# A nanobody interface on a Burkholderiaceae lysozyme

The nanobody studied here covers a largely helical surface of a Burkholderiaceae lysozyme, where exposed hydrophobic side chains lie among charged ones. All structures and outcomes are computed, and none has been measured in the laboratory.

Target sequence: MIISLSEIETRFNRDIWLPLYQFEYDALVSVAFNCGAFRGSNALIAQINSGEHGKMFDFLLSYRIGNNAKLKRRRFQEARLFETGIYDATH

Starting binder: QVQLQESGGGLVQAGGSLRLSCAASGIIDNFEFMAWYRQTPGKQRERIAIIFKDGDTKYVDSVKGRFTISRDDAKNTMYLQMNSLIPEDTAVYYCNLLLDRSGSWERFWGRGTQVTVSS

A model of the two together, with the target as the first chain:
């Protein structure tokens, strides 16, 4: 099943209980959309709702990357956006 | 093989300053960031400052304006300048490095250096 951006946002708006800056929210939506699996968002939501905001960076770095180098780089960019608020793809 | 060595810790009076150093040995050309963590007894280690390969930095609120992270690329050394120290800054300070490995990430940690701030 192809999951739409609006389905992800509806899920996040309903199920994430902690406040997020817009750049944090955007990073999480990017990860969920890239993963394409509705159930894959359960772990993202659980991690952010745990209240351990400071562990989110390390969680995202390795989230669902398998052995795919492009996904590994994308997760790094998403984790960095979450941590710093910088929408920057240059490296 | 990458190794990290912290130095510069010690005992300091409140209001004082310290500069921590973290020297990296080995090949780190493919690093993505370096960071400082600290740990107080009975608590988990927390990241307090991070510097990315491109020079961008981020700090936790409790140290913003007082601590400055920087790098000297020629020496493969990261620094933490700590000003206006308070007793709550007392902790073991660790440096951390993330390397890009094929198929994974690899984290390296120093052994830590004690900072003690007395009133």
């Amino acid at each position: 099943m192809i999951i739409s951006l609006s389905e992800i946002e509806t899920r996040f708006n309903r199920d994430i209980w902690l406040p997020l800056y817009q750049f944090e929210y955007d990073a999480l939506v990017s990860v969920a959309f890239n993963c394409g699996a509705f159930r894959g968002s359960n772990a993202l939501i659980a991690q952010i709702n745990s209240g351990e905001h400071g562990k989110m960076f390390d969680f995202l770095l390795s989230y669902r990357i398998g052995n795919n180098a492009k996904l590994k780089r994308r997760r790094f960019q998403e984790a960095r956006l979450f941590e710093t608020g910088i929408y920057d793809a240059t490296h | 093989q990458v190794q990290l060595q912290e130095s510069g810790g010690g005992l300091v009076q409140a209001g004082g300053s310290l500069r921590l150093s973290c020297a990296a040995s080995g090949i780190i050309d493919n690093f993505e960031f370096m960071a400082w963590y600290r740990q107080t007894p009975g608590k988990q280690r927390e990241r307090i400052a991070i510097i990315f390969k491109d020079g961008d930095t981020k700090y936790v609120d409790s140290v913003k304006g007082r601590f400055t992270i920087s790098r000297d690329d020629a020496k493969n050394t990261m620094y933490l300048q700590m000003n206006s120290l308070i007793p709550e800054d007392t902790a073991v300070y660790y440096c951390n490095l993330l390397l890009d490995r094929s198929g994974s990430w690899e984290r390296f940690w120093g052994r830590g250096t004690q900072v003690t701030v007395s009133s």

Residues are numbered sequentially along each chain, without an antibody numbering scheme. Every mutation is in the binder, and the starting sequence is the first running best.

## 1. K58D+R107L

The sequence containing K58D+R107L is predicted to bind far more loosely and is discarded. In the running best, K58 of CDR2 hydrogen-bonds to the backbone of target E83 and rests against T84, while R107 of CDR3 forms a salt bridge with target D58. The variant has no reliable placement. Losing two positive charges near target acids is a plausible cause, but the mutations cannot be judged separately.

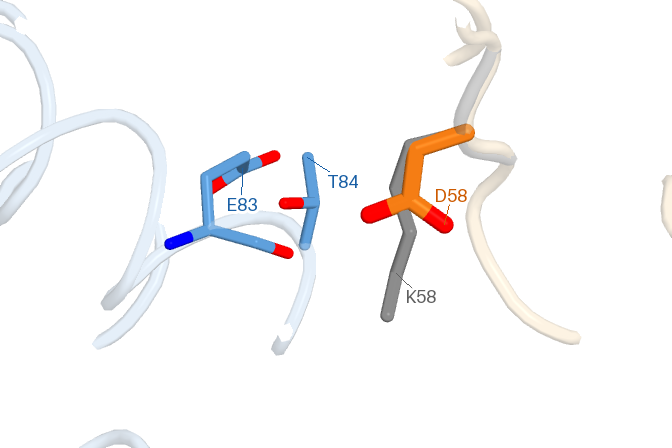
K58D beside target E83 and T84, overlaid on the earlier pose, with the old side chain gray, the new one orange and target residues blue. The close-ups each come from a single predicted structure, whose polar contacts are dashed; the text follows the consensus of the predictions, so the two can differ.

## 2. F52L

Against the running best, F52L is modelled as far weaker. The ring of F52, in CDR2, lies against target F57, F76, R80 and T84, and with leucine no convincing complex forms. Hydrophobicity alone seems insufficient at a site that may need a broad, flat ring. F52 stays.

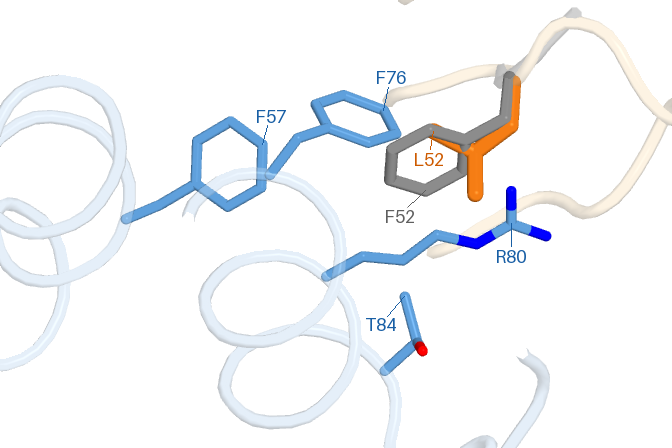
F52L overlaid on the earlier pose, with target F57, F76, R80 and T84.

## 3. E32Y+K53G+G103D+S104D

The E32Y+K53G+G103D+S104D variant is expected to bind more tightly and becomes the running best. In CDR1, E32 forms a salt bridge with target R73 and touches F76, whereas Y32 lies against both and hydrogen-bonds to R73. Neighbouring binder F33 gains contact with target L61 and F76.

Position 53 has no persistent contact before or after. In CDR3, position 103 remains peripheral, and position 104 loses its backbone hydrogen bond to target K72. Broader aromatic packing may explain the gain, although no mutation is isolated.

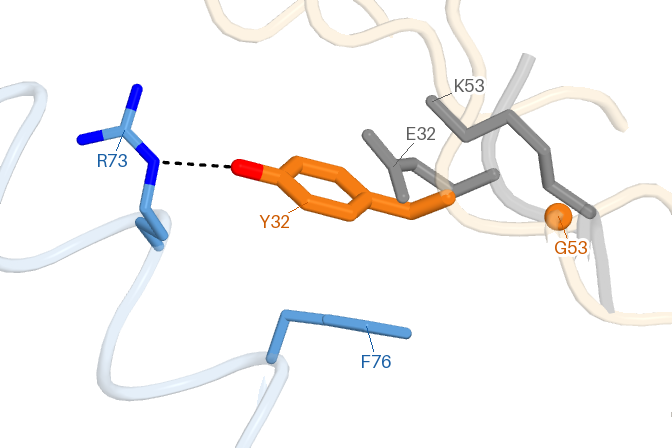
E32Y and K53G, with target R73 and F76.

## 4. Y32E+F52M+D56E+D100Q

The predicted affinity conferred by Y32E+F52M+D56E+D100Q trails far behind that of the running best, which is retained. No dependable pose emerges. The mutations remove two interface rings, lengthen the CDR2 acid that pairs with target R80, and neutralize a CDR3 acid that grazes R73. Design 2 makes the loss of F52 a reasonable suspect.

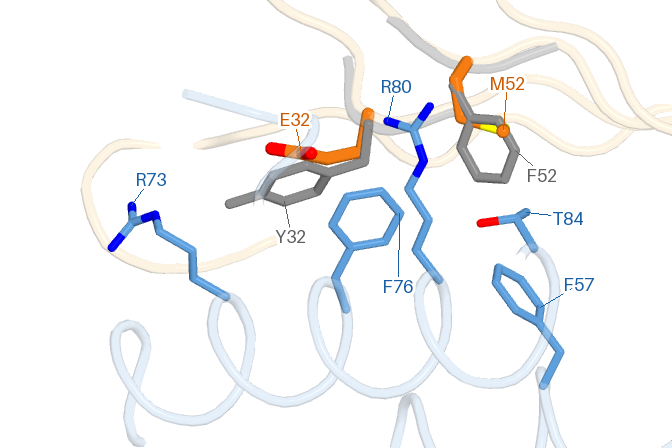
F52M and Y32E overlaid on the earlier pose, with target F57, R73, F76, R80 and T84.

## 5. Y32G+D56G

The sequence containing Y32G+D56G is computed to bind much more loosely and is set aside. Glycine can replace neither the ring against target R73 and F76 nor the salt bridge to R80, and it may make both loops more flexible. The variant cannot be placed with confidence, and either mutation could be responsible.

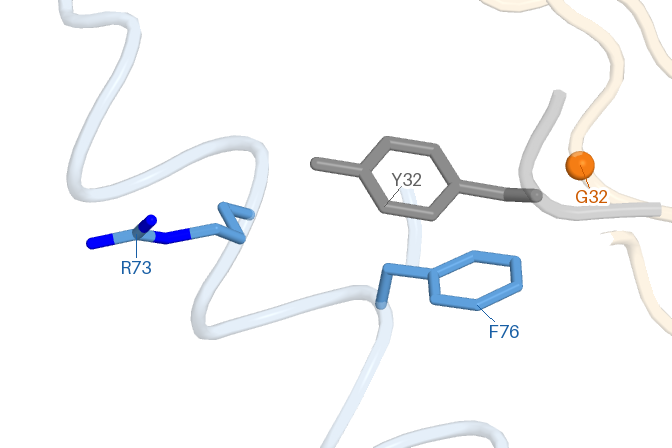
Y32G, with target R73 and F76.

## 6. R107K

Relative to the running best, R107K is predicted to be weaker, so arginine stays. The salt bridge to target D58 gives way to glancing contact with D58 and L61, and binder Y32 loses its hydrogen bond to R73. A new salt bridge from binder D104 to target K72 does not compensate. Since the charge is conserved, arginine's reach and forked tip probably matter.

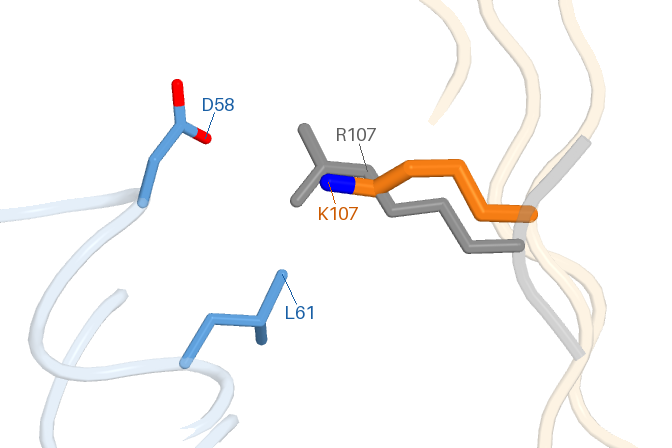
R107K, with target D58 and L61.

## 7. F52Y

The F52Y variant is expected to bind about as tightly as the running best and is not adopted. Tyrosine preserves the packing against target F57, F76, R80 and T84 and adds a hydrogen bond to E83. That bond may merely repay the cost of removing water from the hydroxyl, leaving the shared ring as the important feature.

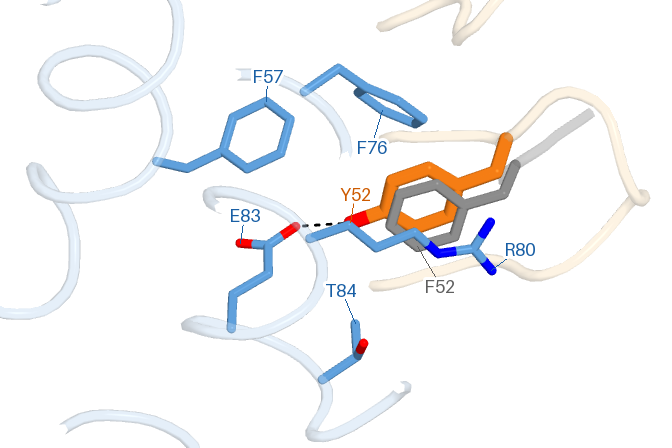
F52Y, with target F57, F76, R80, E83 and T84.

## 8. F52L

The modelled affinity conferred by F52L, now on the background from design 3, falls far short of the running best. Again, no credible pose survives replacement of the ring that meets target F57, F76, R80 and T84. The intervening mutations evidently do not relieve this dependence, and F52 is kept.

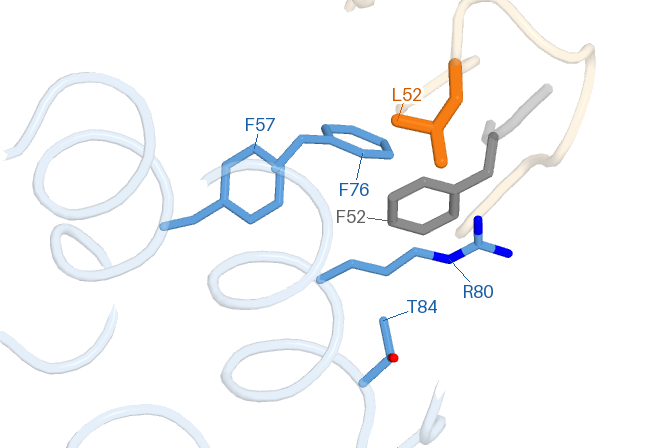
F52L, with target F57, F76, R80 and T84.

## 9. F52W+D54T

The sequence containing F52W+D54T is predicted to bind far more loosely and is dropped. Tryptophan enlarges the ring at position 52, while threonine removes the charge with which binder D54 pairs with target R80. Crowding or the lost salt bridge could be responsible, but the pose is too uncertain to distinguish them.

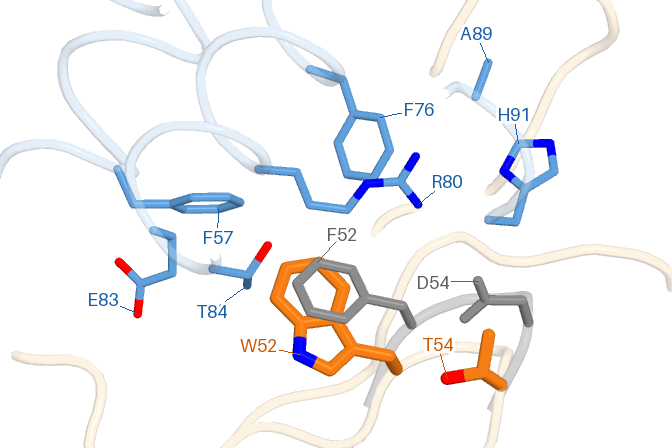
F52W and D54T, with target F57, F76, R80, E83, T84, A89 and H91.

## 10. Y32F

Y32F is computed to be roughly equivalent to the running best, which keeps its tyrosine. Phenylalanine gives up the hydrogen bond to target R73 but still lies against R73 and F76. The ring therefore appears to contribute more than the hydroxyl.

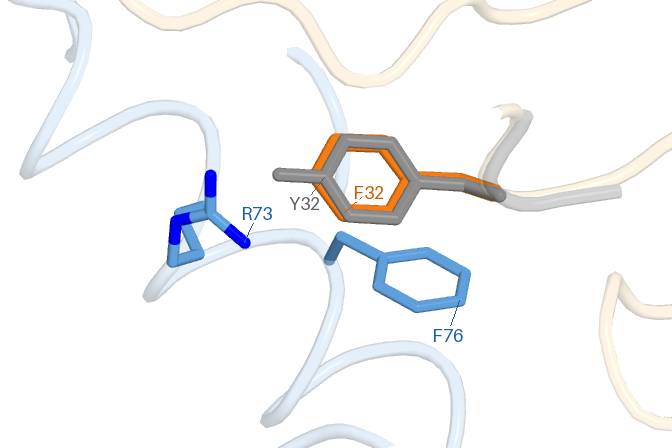
Y32F, with target R73 and F76.

## 11. D56V+D100E

The D56V+D100E variant is predicted to bind far more tightly and becomes the running best. Position 56 trades its salt bridge with target R80 for hydrophobic contact with I86. Where D100 only grazes target R73, the longer E100 forms a salt bridge.

Both changes make chemical sense: valine suits an aliphatic neighbour, binder D54 remains to pair with R80, and glutamate's extra methylene extends its reach. Their individual contributions are unresolved.

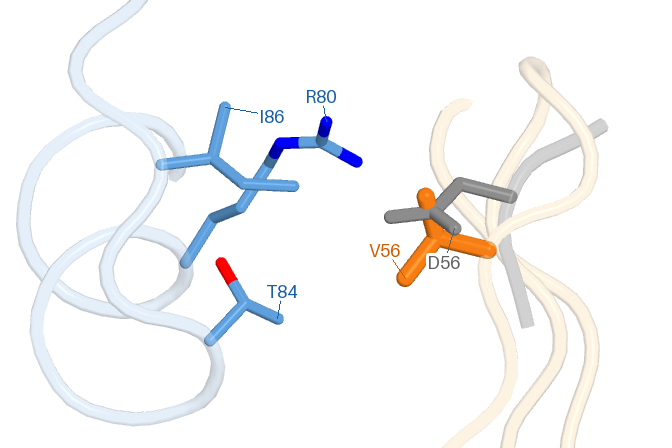
D56V, with target R80, T84 and I86.

## 12. Y32R+V56Y

The expected affinity conferred by Y32R+V56Y trails that of the running best, and neither mutation is kept. R32 still touches target F76 but replaces the hydrogen bond to R73 with a nearby like charge. Y56 retains contact with target I86 and adds T84. Repulsion from R73 is a plausible cause, though the bulkier Y56 may also contribute.

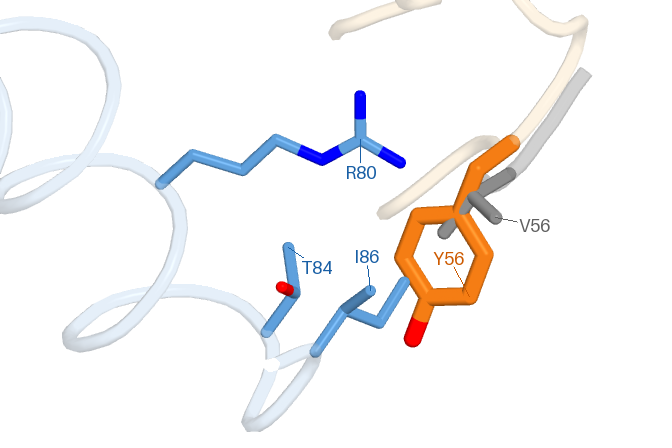
V56Y, with target R80, T84 and I86.

## 13. Y32N

The sequence containing Y32N is modelled as binding far more loosely, so Y32 remains. Asparagine touches target F76 but loses the hydrogen bond to R73. Phenylalanine forgoes that bond with little effect in design 10, which suggests that the cost here comes from replacing a broad ring with a small polar amide.

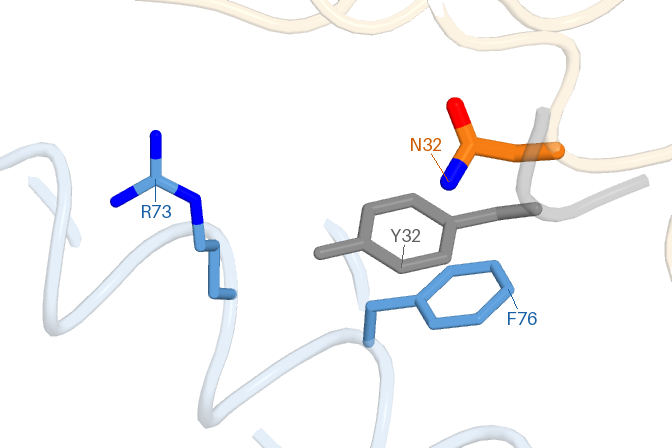
Y32N, with target R73 and F76.

## 14. D104K

Compared with the running best, D104K is predicted to be weaker and is rejected. Binder D104 now lies against target A69 and K72 and forms a salt bridge with the latter. Lysine makes no lasting contact, consistent with a positive charge being unwelcome on this basic part of the surface.

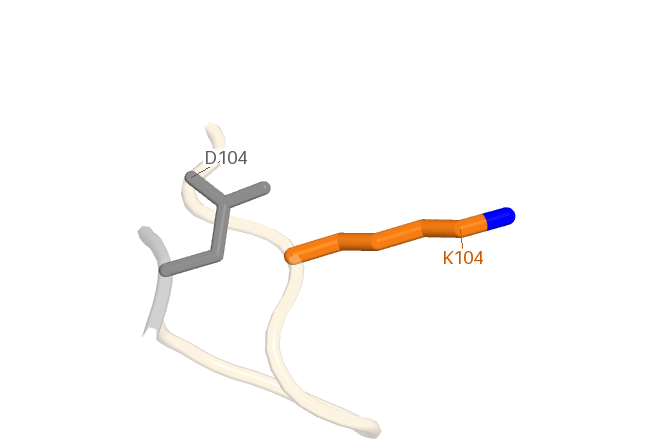
D104K, with the old binder overlaid on the new pose and no target residue close enough to draw.

## 15. Y32N+F33G+F52W+L98M

The Y32N+F33G+F52W+L98M variant is expected to bind much less tightly than the running best and is discarded. N32 and G33 lose their hold on the target, including the packing of F33 against F57, L61 and F76. W52 keeps the contacts of F52, and M98 in CDR3 moves from target L61 to F57 and F76.

The pose shifts, breaking the hydrogen bond from binder Q44 to target K55 and the salt bridge from binder D54 to R80. Because Y32N is already costly alone, the other mutations cannot be assigned individual penalties.

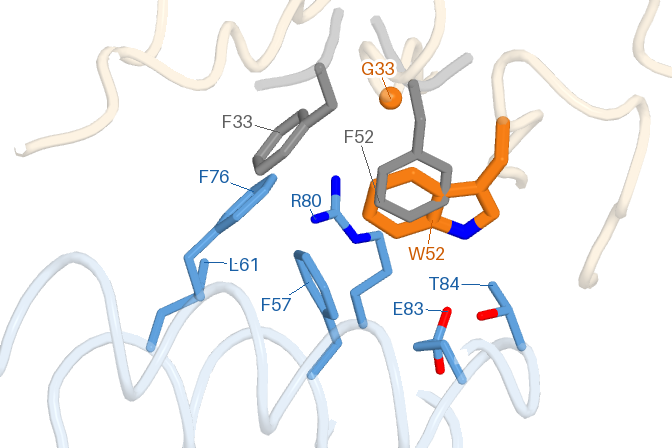
F52W and F33G, with target F57, L61, F76, R80, E83 and T84.

## 16. W105L

The predicted affinity conferred by W105L exceeds that of the running best, and the mutation is adopted. In CDR3, W105 lies against target L61, I65 and K72 and hydrogen-bonds to the K72 backbone. Leucine instead rests on K72 and R73. Binder L98 shifts from target L61 to F76, and D103 gains a backbone hydrogen bond to R73. The smaller side chain may let the loop settle more favorably, although the contacts alone do not establish why.

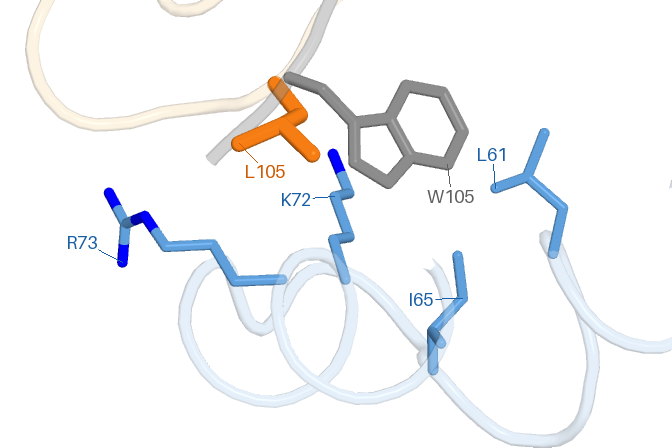
W105L, with target L61, I65, K72 and R73.

## The resulting binder

Design 16 is the best overall, with a confidently modelled interface and far stronger predicted binding than the starting nanobody. It carries E32Y+K53G+D56V+D100E+G103D+S104D+W105L.

Final binder: QVQLQESGGGLVQAGGSLRLSCAASGIIDNFYFMAWYRQTPGKQRERIAIIFGDGVTKYVDSVKGRFTISRDDAKNTMYLQMNSLIPEDTAVYYCNLLLERSDDLERFWGRGTQVTVSS

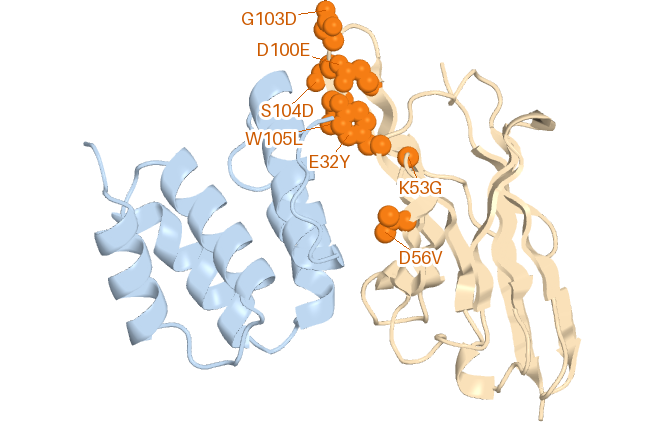
The final complex, with the target pale blue, the binder pale orange and side chains that differ from the start as orange spheres.

## What the target asks of a binder

The predictions favor aromatic cover for target F57 and F76, with phenylalanine or tyrosine at binder positions 32 and 52. Binder F33 adds to this cluster, though it is never tested alone. At the margins, they favor leucine at 105 against target K72 and R73, and valine at 56 against I86, the latter tested only alongside D100E.

The favored binder also complements the surrounding charges. Its D54, E100 and D104 meet target R80, R73 and K72 respectively, while its R107 and framework R47 meet target D58 and E83. The predictions argue against leucine at 52, asparagine at 32, lysine in place of R107, and positive charges facing target K72 or, less certainly, R73.